# Mutating a nanobody against a HEAT repeat protein

Our target is a HEAT repeat domain-containing protein from Zetaproteobacteria: MKRLPGALMTDDDSQSSHAGFLLTVLADKDEDACLRENAAVYLGHMDDPMILAALICLASDADQYDRLLERCGNAIAETWDRNRDFDIRPVIDQVTEPAREAIRGWLNSK

We start from this nanobody, numbered sequentially: QVQLQESGGGLVQAGGSLRLSCAASGNTFSSIAMGWYRQAPGKEREFVAAISGRGNTAYADSVKGRFTISRDNAKNTVYLQMNSLKPEDTAVYYCASNFEYYWGQGTQVTVSS

Predicted starting complex, target first:
Amino acid sequence: MKRLPGALMTDDDSQSSHAGFLLTVLADKDEDACLRENAAVYLGHMDDPMILAALICLASDADQYDRLLERCGNAIAETWDRNRDFDIRPVIDQVTEPAREAIRGWLNSK
Amino acid sequence: QVQLQESGGGLVQAGGSLRLSCAASGNTFSSIAMGWYRQAPGKEREFVAAISGRGNTAYADSVKGRFTISRDNAKNTVYLQMNSLKPEDTAVYYCASNFEYYWGQGTQVTVSS
């Protein structure tokens, strides 16, 4: 059974609480890797400055493994592409190489 | 591939308690985030609580302090302990997994005043 996109995302309080859970999962280095990676993907579908800051922070952490950094990079690029309301160039300079390559890959596919 | 079966709903008076259960089968349970959602008549479905495979939890503000989500990985089961129930908690409660990709059929909770 699969939930249709957007069914729960029309309630701001529900979306905020769900985002908090995803951020907790993303930040937990001891959590299951597939779950952390999925959390990064879903967070990339949300427009919230705190979410973006968390993604950039994690994407800049050289102690994180490549696949997670790539997911964070993709999520950052996706967030930027929706609204184009911040300068992505300083972010590209700041993040780790796997995240940087993911961001550049997204930009080049445009 | 994930099958979810809710149980434990029913009719209860305000101030009472219920415990919902959600049994999961299929993929590895310990790597799946599980959550509870609810939908009242005429309203959109809303987030209630979630738990990660490692046990990290989150709650909607409307239920914090009254509801507790937990999991038993040996039984592939997630629980929602609902205390201090209010008429506003009346809804169909759904168990969901993997960030809302897989849903159960729902169980009715009715809180009378």

Every structure and binding effect we discuss is computed by a model, not measured.

## 1. Ser31 to Arg

We begin in the nanobody's CDR1, where Ser31 grazes the target's Asp32 and Leu35. With arginine here, predicted binding is essentially unchanged. Despite its positive charge, it only brushes Asp32 and forms no salt bridge, and the starting sequence remains our working design.

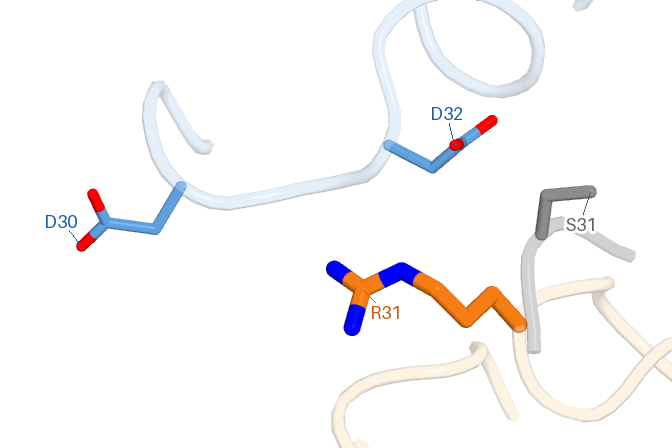
Ser31 to Arg near target Asp30 and Asp32, with the old side chain gray, the new one orange and target residues blue. Throughout, dashed lines are the polar contacts of just the one model drawn; the text goes by what most predictions agree on, which may be fewer bonds.

## 2. Glu100 to Gln, Tyr101 to Glu

In CDR3, Glu100 has no steady contact, while Tyr101 rests against the target's Lys2 and Tyr42. The mutant comes out ahead in the prediction and becomes the working design. Gln100 skims target His18, and Glu101 has no regular partner. Removing one charge from position 100 may suit this acidic target, but we cannot separate the mutations.

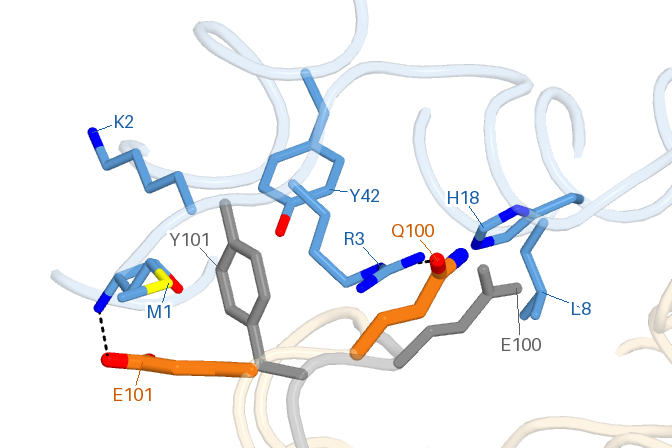
Glu100 to Gln and Tyr101 to Glu, with target Lys2, His18 and Tyr42.

## 3. Gly53 to Ile, Glu101 to Arg

Gly53, in CDR2, lightly touches target Glu31 and Leu35; Glu101 has no steady contact. Predicted binding is weaker. Ile53 lies against target Asp32, Arg101 finds no partner, and the binder's Phe99 loses contact with target Phe21. A greasy branch may sit poorly beside an acidic loop, though either mutation could be responsible.

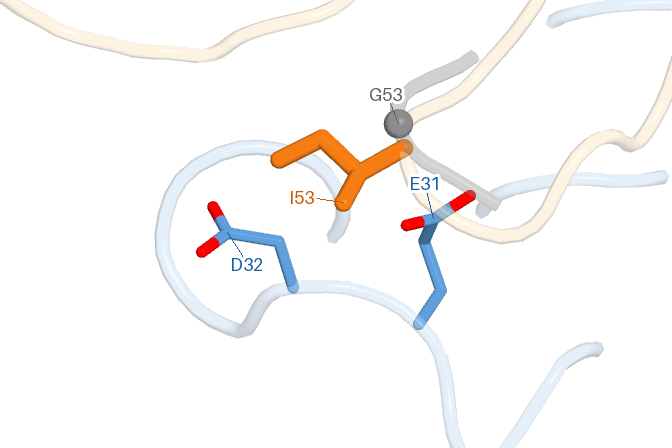
Gly53 to Ile, beside target Glu31 and Asp32.

## 4. Arg54 to Phe, Tyr59 to Ile

Both sit in CDR2. Arg54 makes a salt bridge with target Asp28 and a backbone hydrogen bond with Glu31; Tyr59 makes one with Ser17. By the score, this mutant is far inferior. The model cannot place it reliably, perhaps because phenylalanine offers those carboxylates no polar partner.

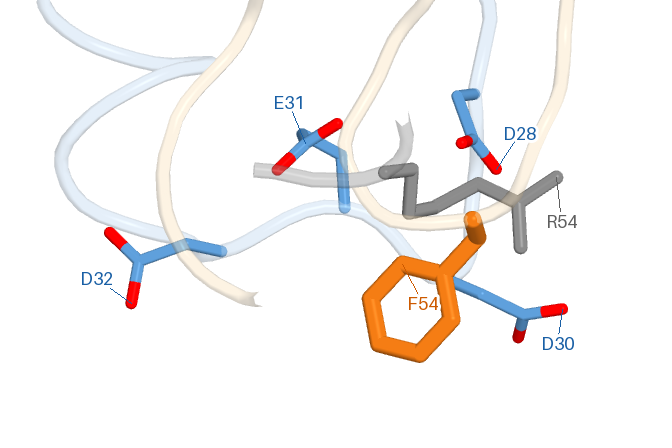
Arg54 to Phe, with target Asp28, Asp30, Glu31 and Asp32.

## 5. Ser52 to Asp

Ser52 of CDR2 leans on target Phe21 and hydrogen-bonds to Glu31. Here predicted binding is much weaker, with no trustworthy pose. Aspartate probably replaces a hydrogen bond with repulsion between two negative charges.

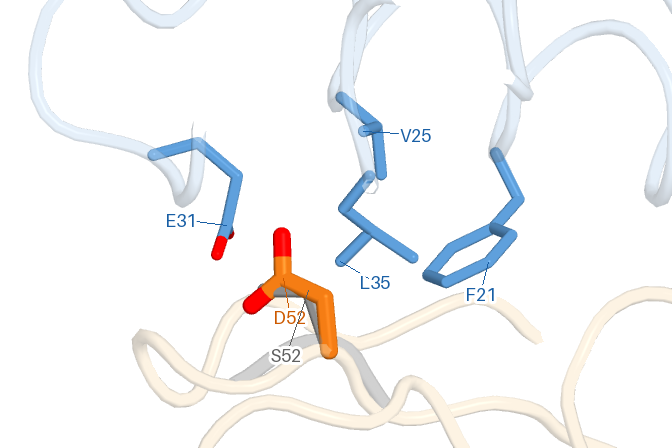
Ser52 to Asp, overlaid on the earlier pose with target Phe21 and Glu31.

## 6. Ala58 to Gly

Ala58, further along CDR2, also sits against target Phe21. Removing its methyl group makes predicted binding stronger, so we carry glycine forward. Yet Gly58 only grazes Phe21, and the binder's Arg54 loses its backbone bond to target Glu31. The contacts do not explain the gain.

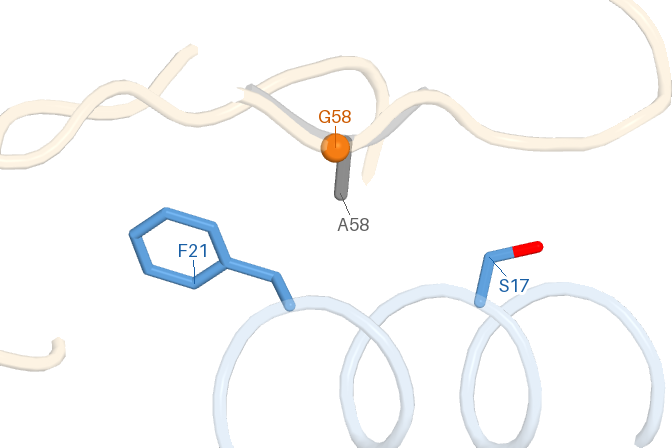
Ala58 to Gly, near target Ser17 and Phe21.

## 7. Gly58 to Asp, Tyr102 to Phe

Now we change that glycine beside target Phe21, along with CDR3's Tyr102, which contacts target Met1. The pair falls far behind in the prediction, without a dependable pose. Burying a charge against an aromatic ring is a plausible cost, although the lost tyrosine hydroxyl may matter too.

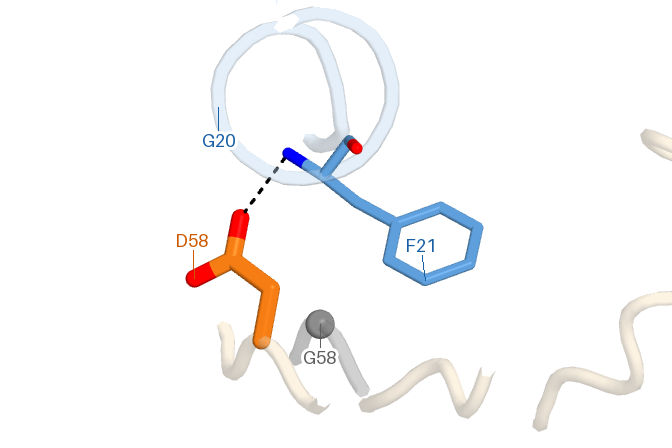
Gly58 to Asp, with target Gly20 and Phe21.

## 8. Met34 to Ile, Gly53 to Ser, Arg54 to Asn

Met34 in CDR1 has no steady contact, Gly53 skims target Glu31 and Leu35, and Arg54 holds the salt bridge to Asp28. This mutant is superior by the score, and all three mutations join the working design. Ile34 stays off the interface, Ser53 hydrogen-bonds to Glu31, and Asn54 bonds to Asp28 and, through backbone, to Glu31. Short, neutral donors apparently serve this acidic loop well, though no single mutation can claim the gain.

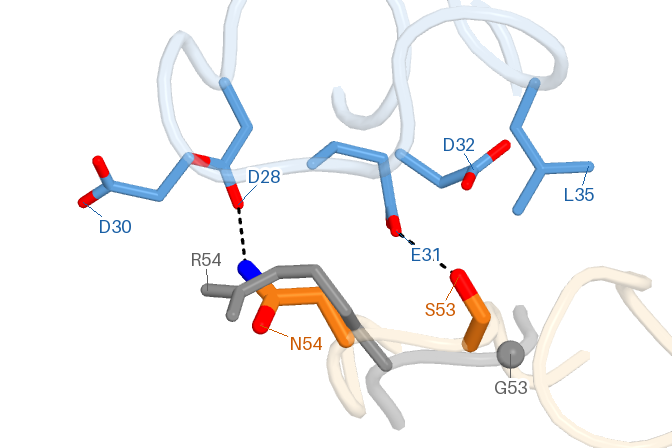
Arg54 to Asn and Gly53 to Ser, with target Asp28, Glu31 and Asp32.

## 9. Asn56 to Gly, Glu101 to Gly

Asn56, in CDR2, touches target Thr24 and hydrogen-bonds to Asp28; Glu101 still has no partner. Predicted binding is far weaker, and the pose is uncertain. Losing the asparagine's bond is a likely cause, and two glycines may also loosen the loops.

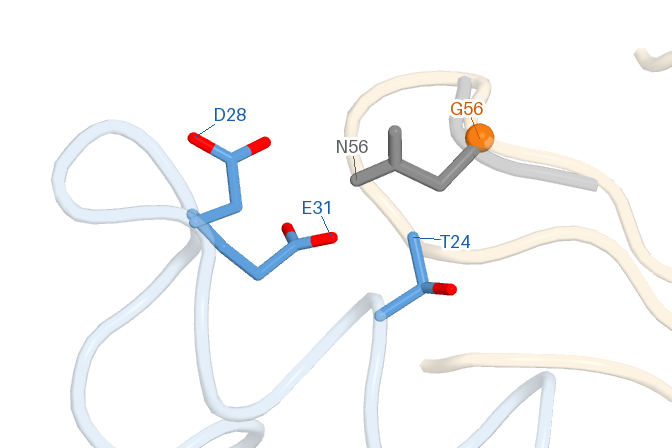
Asn56 to Gly, overlaid on the earlier pose with target Thr24, Asp28 and Glu31.

## 10. Asn56 to Asp, Gly58 to Ala, Phe99 to Met

Asn56 bonds to target Asp28, Gly58 brushes Phe21, and CDR3's Phe99 nestles among Leu22, Leu35, Asn38 and Ala39. The mutant comes out far behind, with no convincing predicted pose. Each change is suspect: Asp56 would face another acid, alanine undoes an earlier gain, and methionine lacks the flat ring.

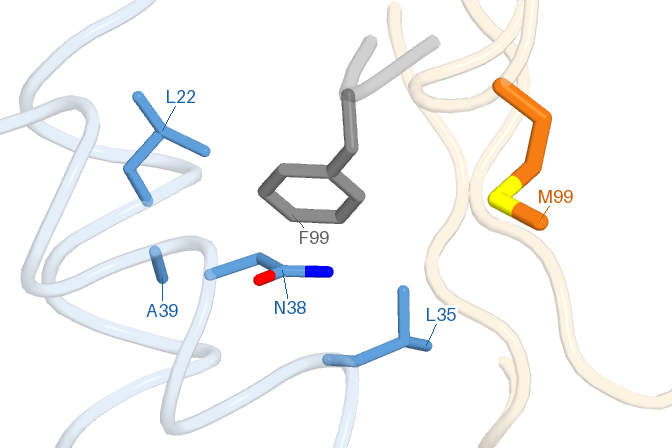
Phe99 to Met, overlaid on the earlier pose with target Leu22, Leu35, Asn38 and Ala39.

## 11. Ser53 to Tyr, Asn56 to Leu

These CDR2 residues hydrogen-bond to target Glu31 and Asp28, respectively. The mutant proves far inferior by the score and has no reliable placement. Leucine cannot make the side-chain bond, and tyrosine may be too large to reproduce serine's.

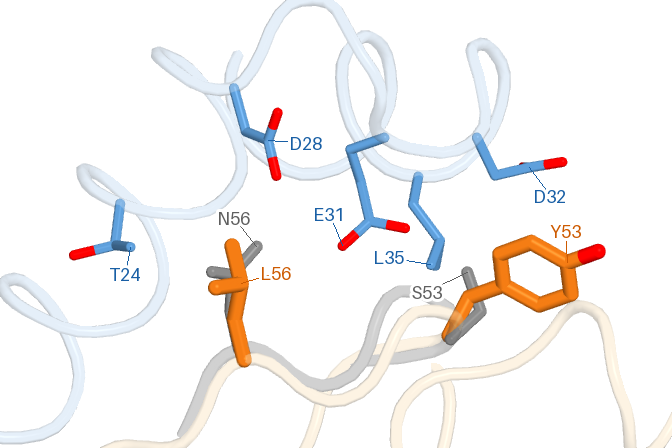
Asn56 to Leu and Ser53 to Tyr, overlaid on the earlier pose with target Asp28 and Glu31.

## 12. Ala50 to Trp, Thr57 to Ala

Again in CDR2, Ala50 presses on target Phe21, while Thr57 just reaches it. We get much weaker predicted binding and an unresolved pose. Tryptophan may simply not fit where a methyl group already meets the target's ring.

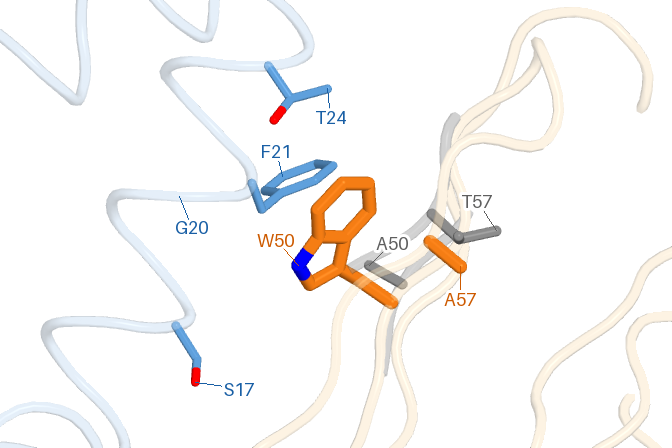
Ala50 to Trp and Thr57 to Ala, around target Phe21 and Thr24.

## 13. Ser31 to Gly, Phe99 to Thr

Ser31 grazes target Asp32 and Leu35, and Phe99 fills the patch around Leu22 and Leu35. The prediction puts this pair far behind, with no settled pose. Since position 31 tolerated arginine, I suspect the threonine, which is too small to cover that patch.

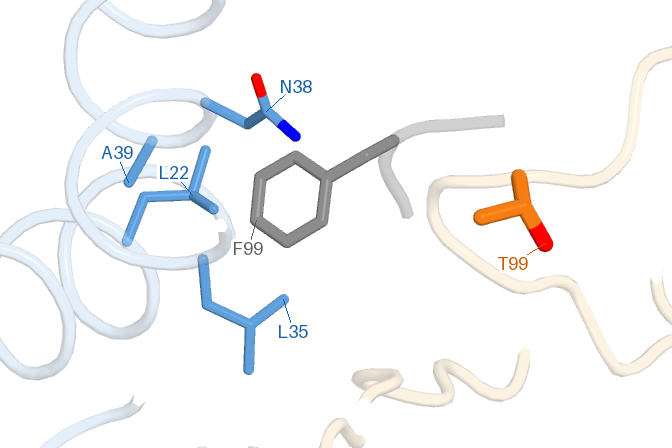
Phe99 to Thr, overlaid on the earlier pose with target Leu22, Leu35, Asn38 and Ala39.

## 14. Asn98 to Lys, Glu101 to Val

In CDR3, Asn98 lightly touches target Tyr42, and Glu101 has no steady contact. Predicted binding is far weaker, and the model finds no firm pose. Such sparse contacts explain little; the loop that presents Phe99 may be disturbed.

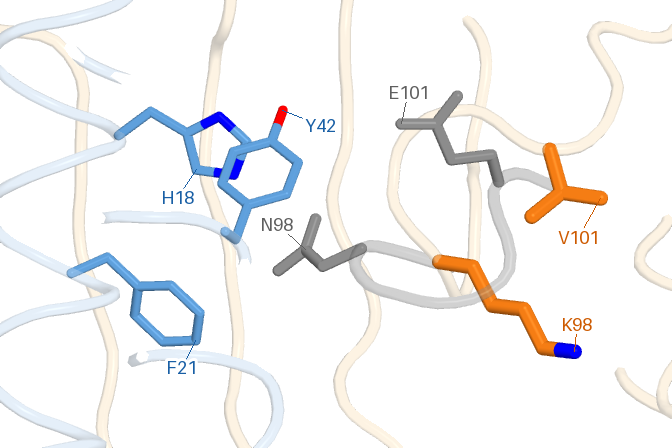
Glu101 to Val and Asn98 to Lys, with target His18, Phe21 and Tyr42.

## 15. Ile32 to Met, Ala33 to Met

Back in CDR1, Ile32 brushes target Leu35 and Ala33 rests on it. The two methionines come out ahead in the prediction and enter the working design. Met32 remains peripheral, while Met33 reaches both Phe21 and Leu35. Its flexible, nonpolar chain plausibly fills the space between them, although it was never tested alone.

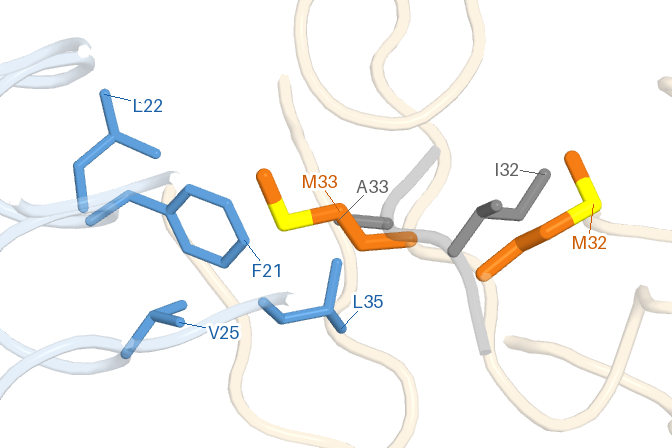
Ala33 to Met and Ile32 to Met, with target Phe21, Leu22, Val25 and Leu35.

## 16. Phe99 to Gln, Gln100 to Tyr

Phe99 covers target Leu22, Leu35, Asn38, Ala39 and Tyr42, and Gln100 now hydrogen-bonds to Tyr42. By the score, the mutant is greatly inferior. The pose shifts: Gln99 only skims target Arg3, Asn38 and Tyr42, and Tyr100 loses the hydrogen bond. Moving the aromatic ring one position along apparently cannot replace the packing against the leucines.

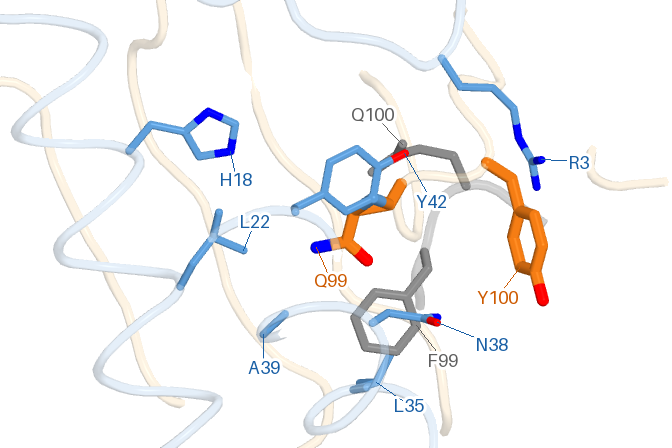
Phe99 to Gln and Gln100 to Tyr, with target Leu22, Leu35, Asn38 and Tyr42.

## 17. Ser53 to Ile, Thr57 to Ser, Phe99 to Pro

Ser53 bonds to target Glu31, Thr57 grazes Phe21, and Phe99 occupies its hydrophobic patch. Predicted binding is much weaker. Ile53 trades the hydrogen bond for contact with target Asp32 and Leu35, Ser57 still grazes Phe21, and Pro99 keeps only Tyr42. The binder's Met33 reaches target Val25 and its Asn56 bonds to Glu31, but these gains seem unable to offset the losses.

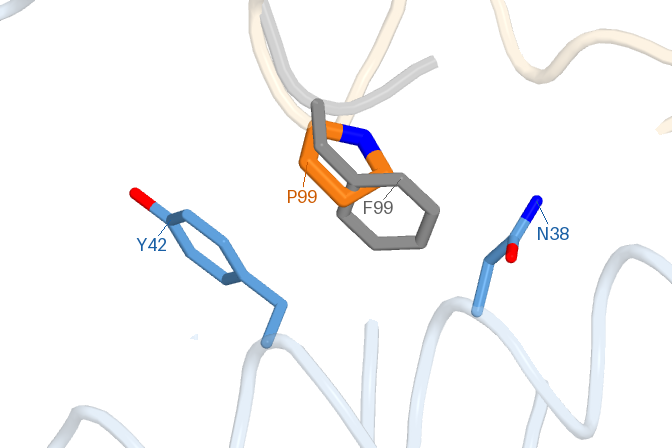
Phe99 to Pro near target Asn38 and Tyr42, with the old binder overlaid on the new pose.

## 18. Ser52 to Ala

This mutation removes just the hydroxyl that bonds to target Glu31, from a residue that also touches Phe21. The mutant comes out behind in the prediction. Ala52 keeps the Phe21 contact, but the hydrogen bond goes, and the binder's Asn54 also lets go of Glu31. The hydroxyl probably helps hold CDR2 against the acidic loop.

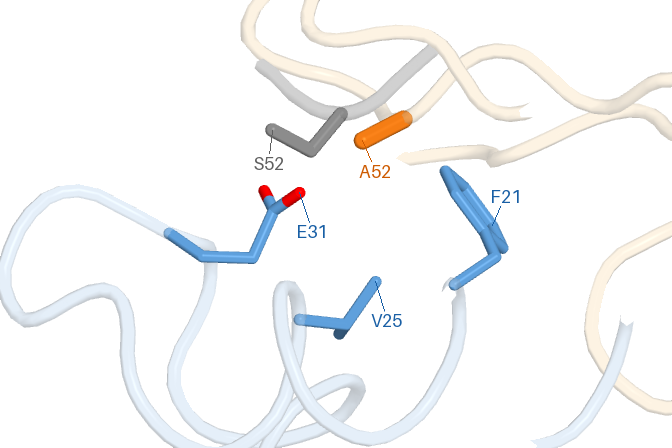
Ser52 to Ala, with target Phe21, Val25 and Glu31.

## What this target wants

Our best design is mutant 15, which includes the mutations from mutants 2, 6 and 8. Its modelled interface is confident, and its predicted binding is far stronger than at the start.

Its sequence is: QVQLQESGGGLVQAGGSLRLSCAASGNTFSSMMIGWYRQAPGKEREFVAAISSNGNTGYADSVKGRFTISRDNAKNTVYLQMNSLKPEDTAVYYCASNFQEYWGQGTQVTVSS

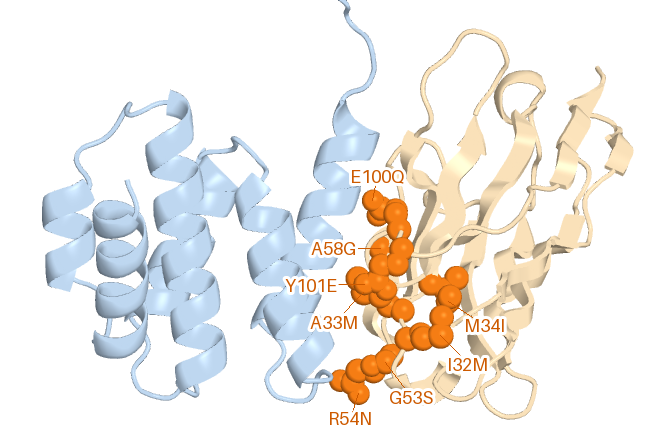
The final complex, with the target pale blue, the binder pale orange and side chains that differ from the start as orange spheres.

Against the target's helices, the predictions favor nonpolar side chains of the right size. The binder's Phe99 covers Leu22, Leu35 and their neighbors, and every mutant replacing it falls far behind, though each carries other mutations. Met33 spans target Phe21 and Leu35, while binder positions 50 and 58 do best staying small beside Phe21.

Against the acidic loop, the predictions favor compact hydrogen-bond donors: Ser52 and Ser53 for target Glu31, Asn54 and Asn56 for Asp28. Around the edges, Gln100 bonds to target Tyr42, and framework Tyr37 to His18.

They disfavor acids facing that loop or Phe21, bulky or greasy replacements for those donors, and giving up the ring at position 99.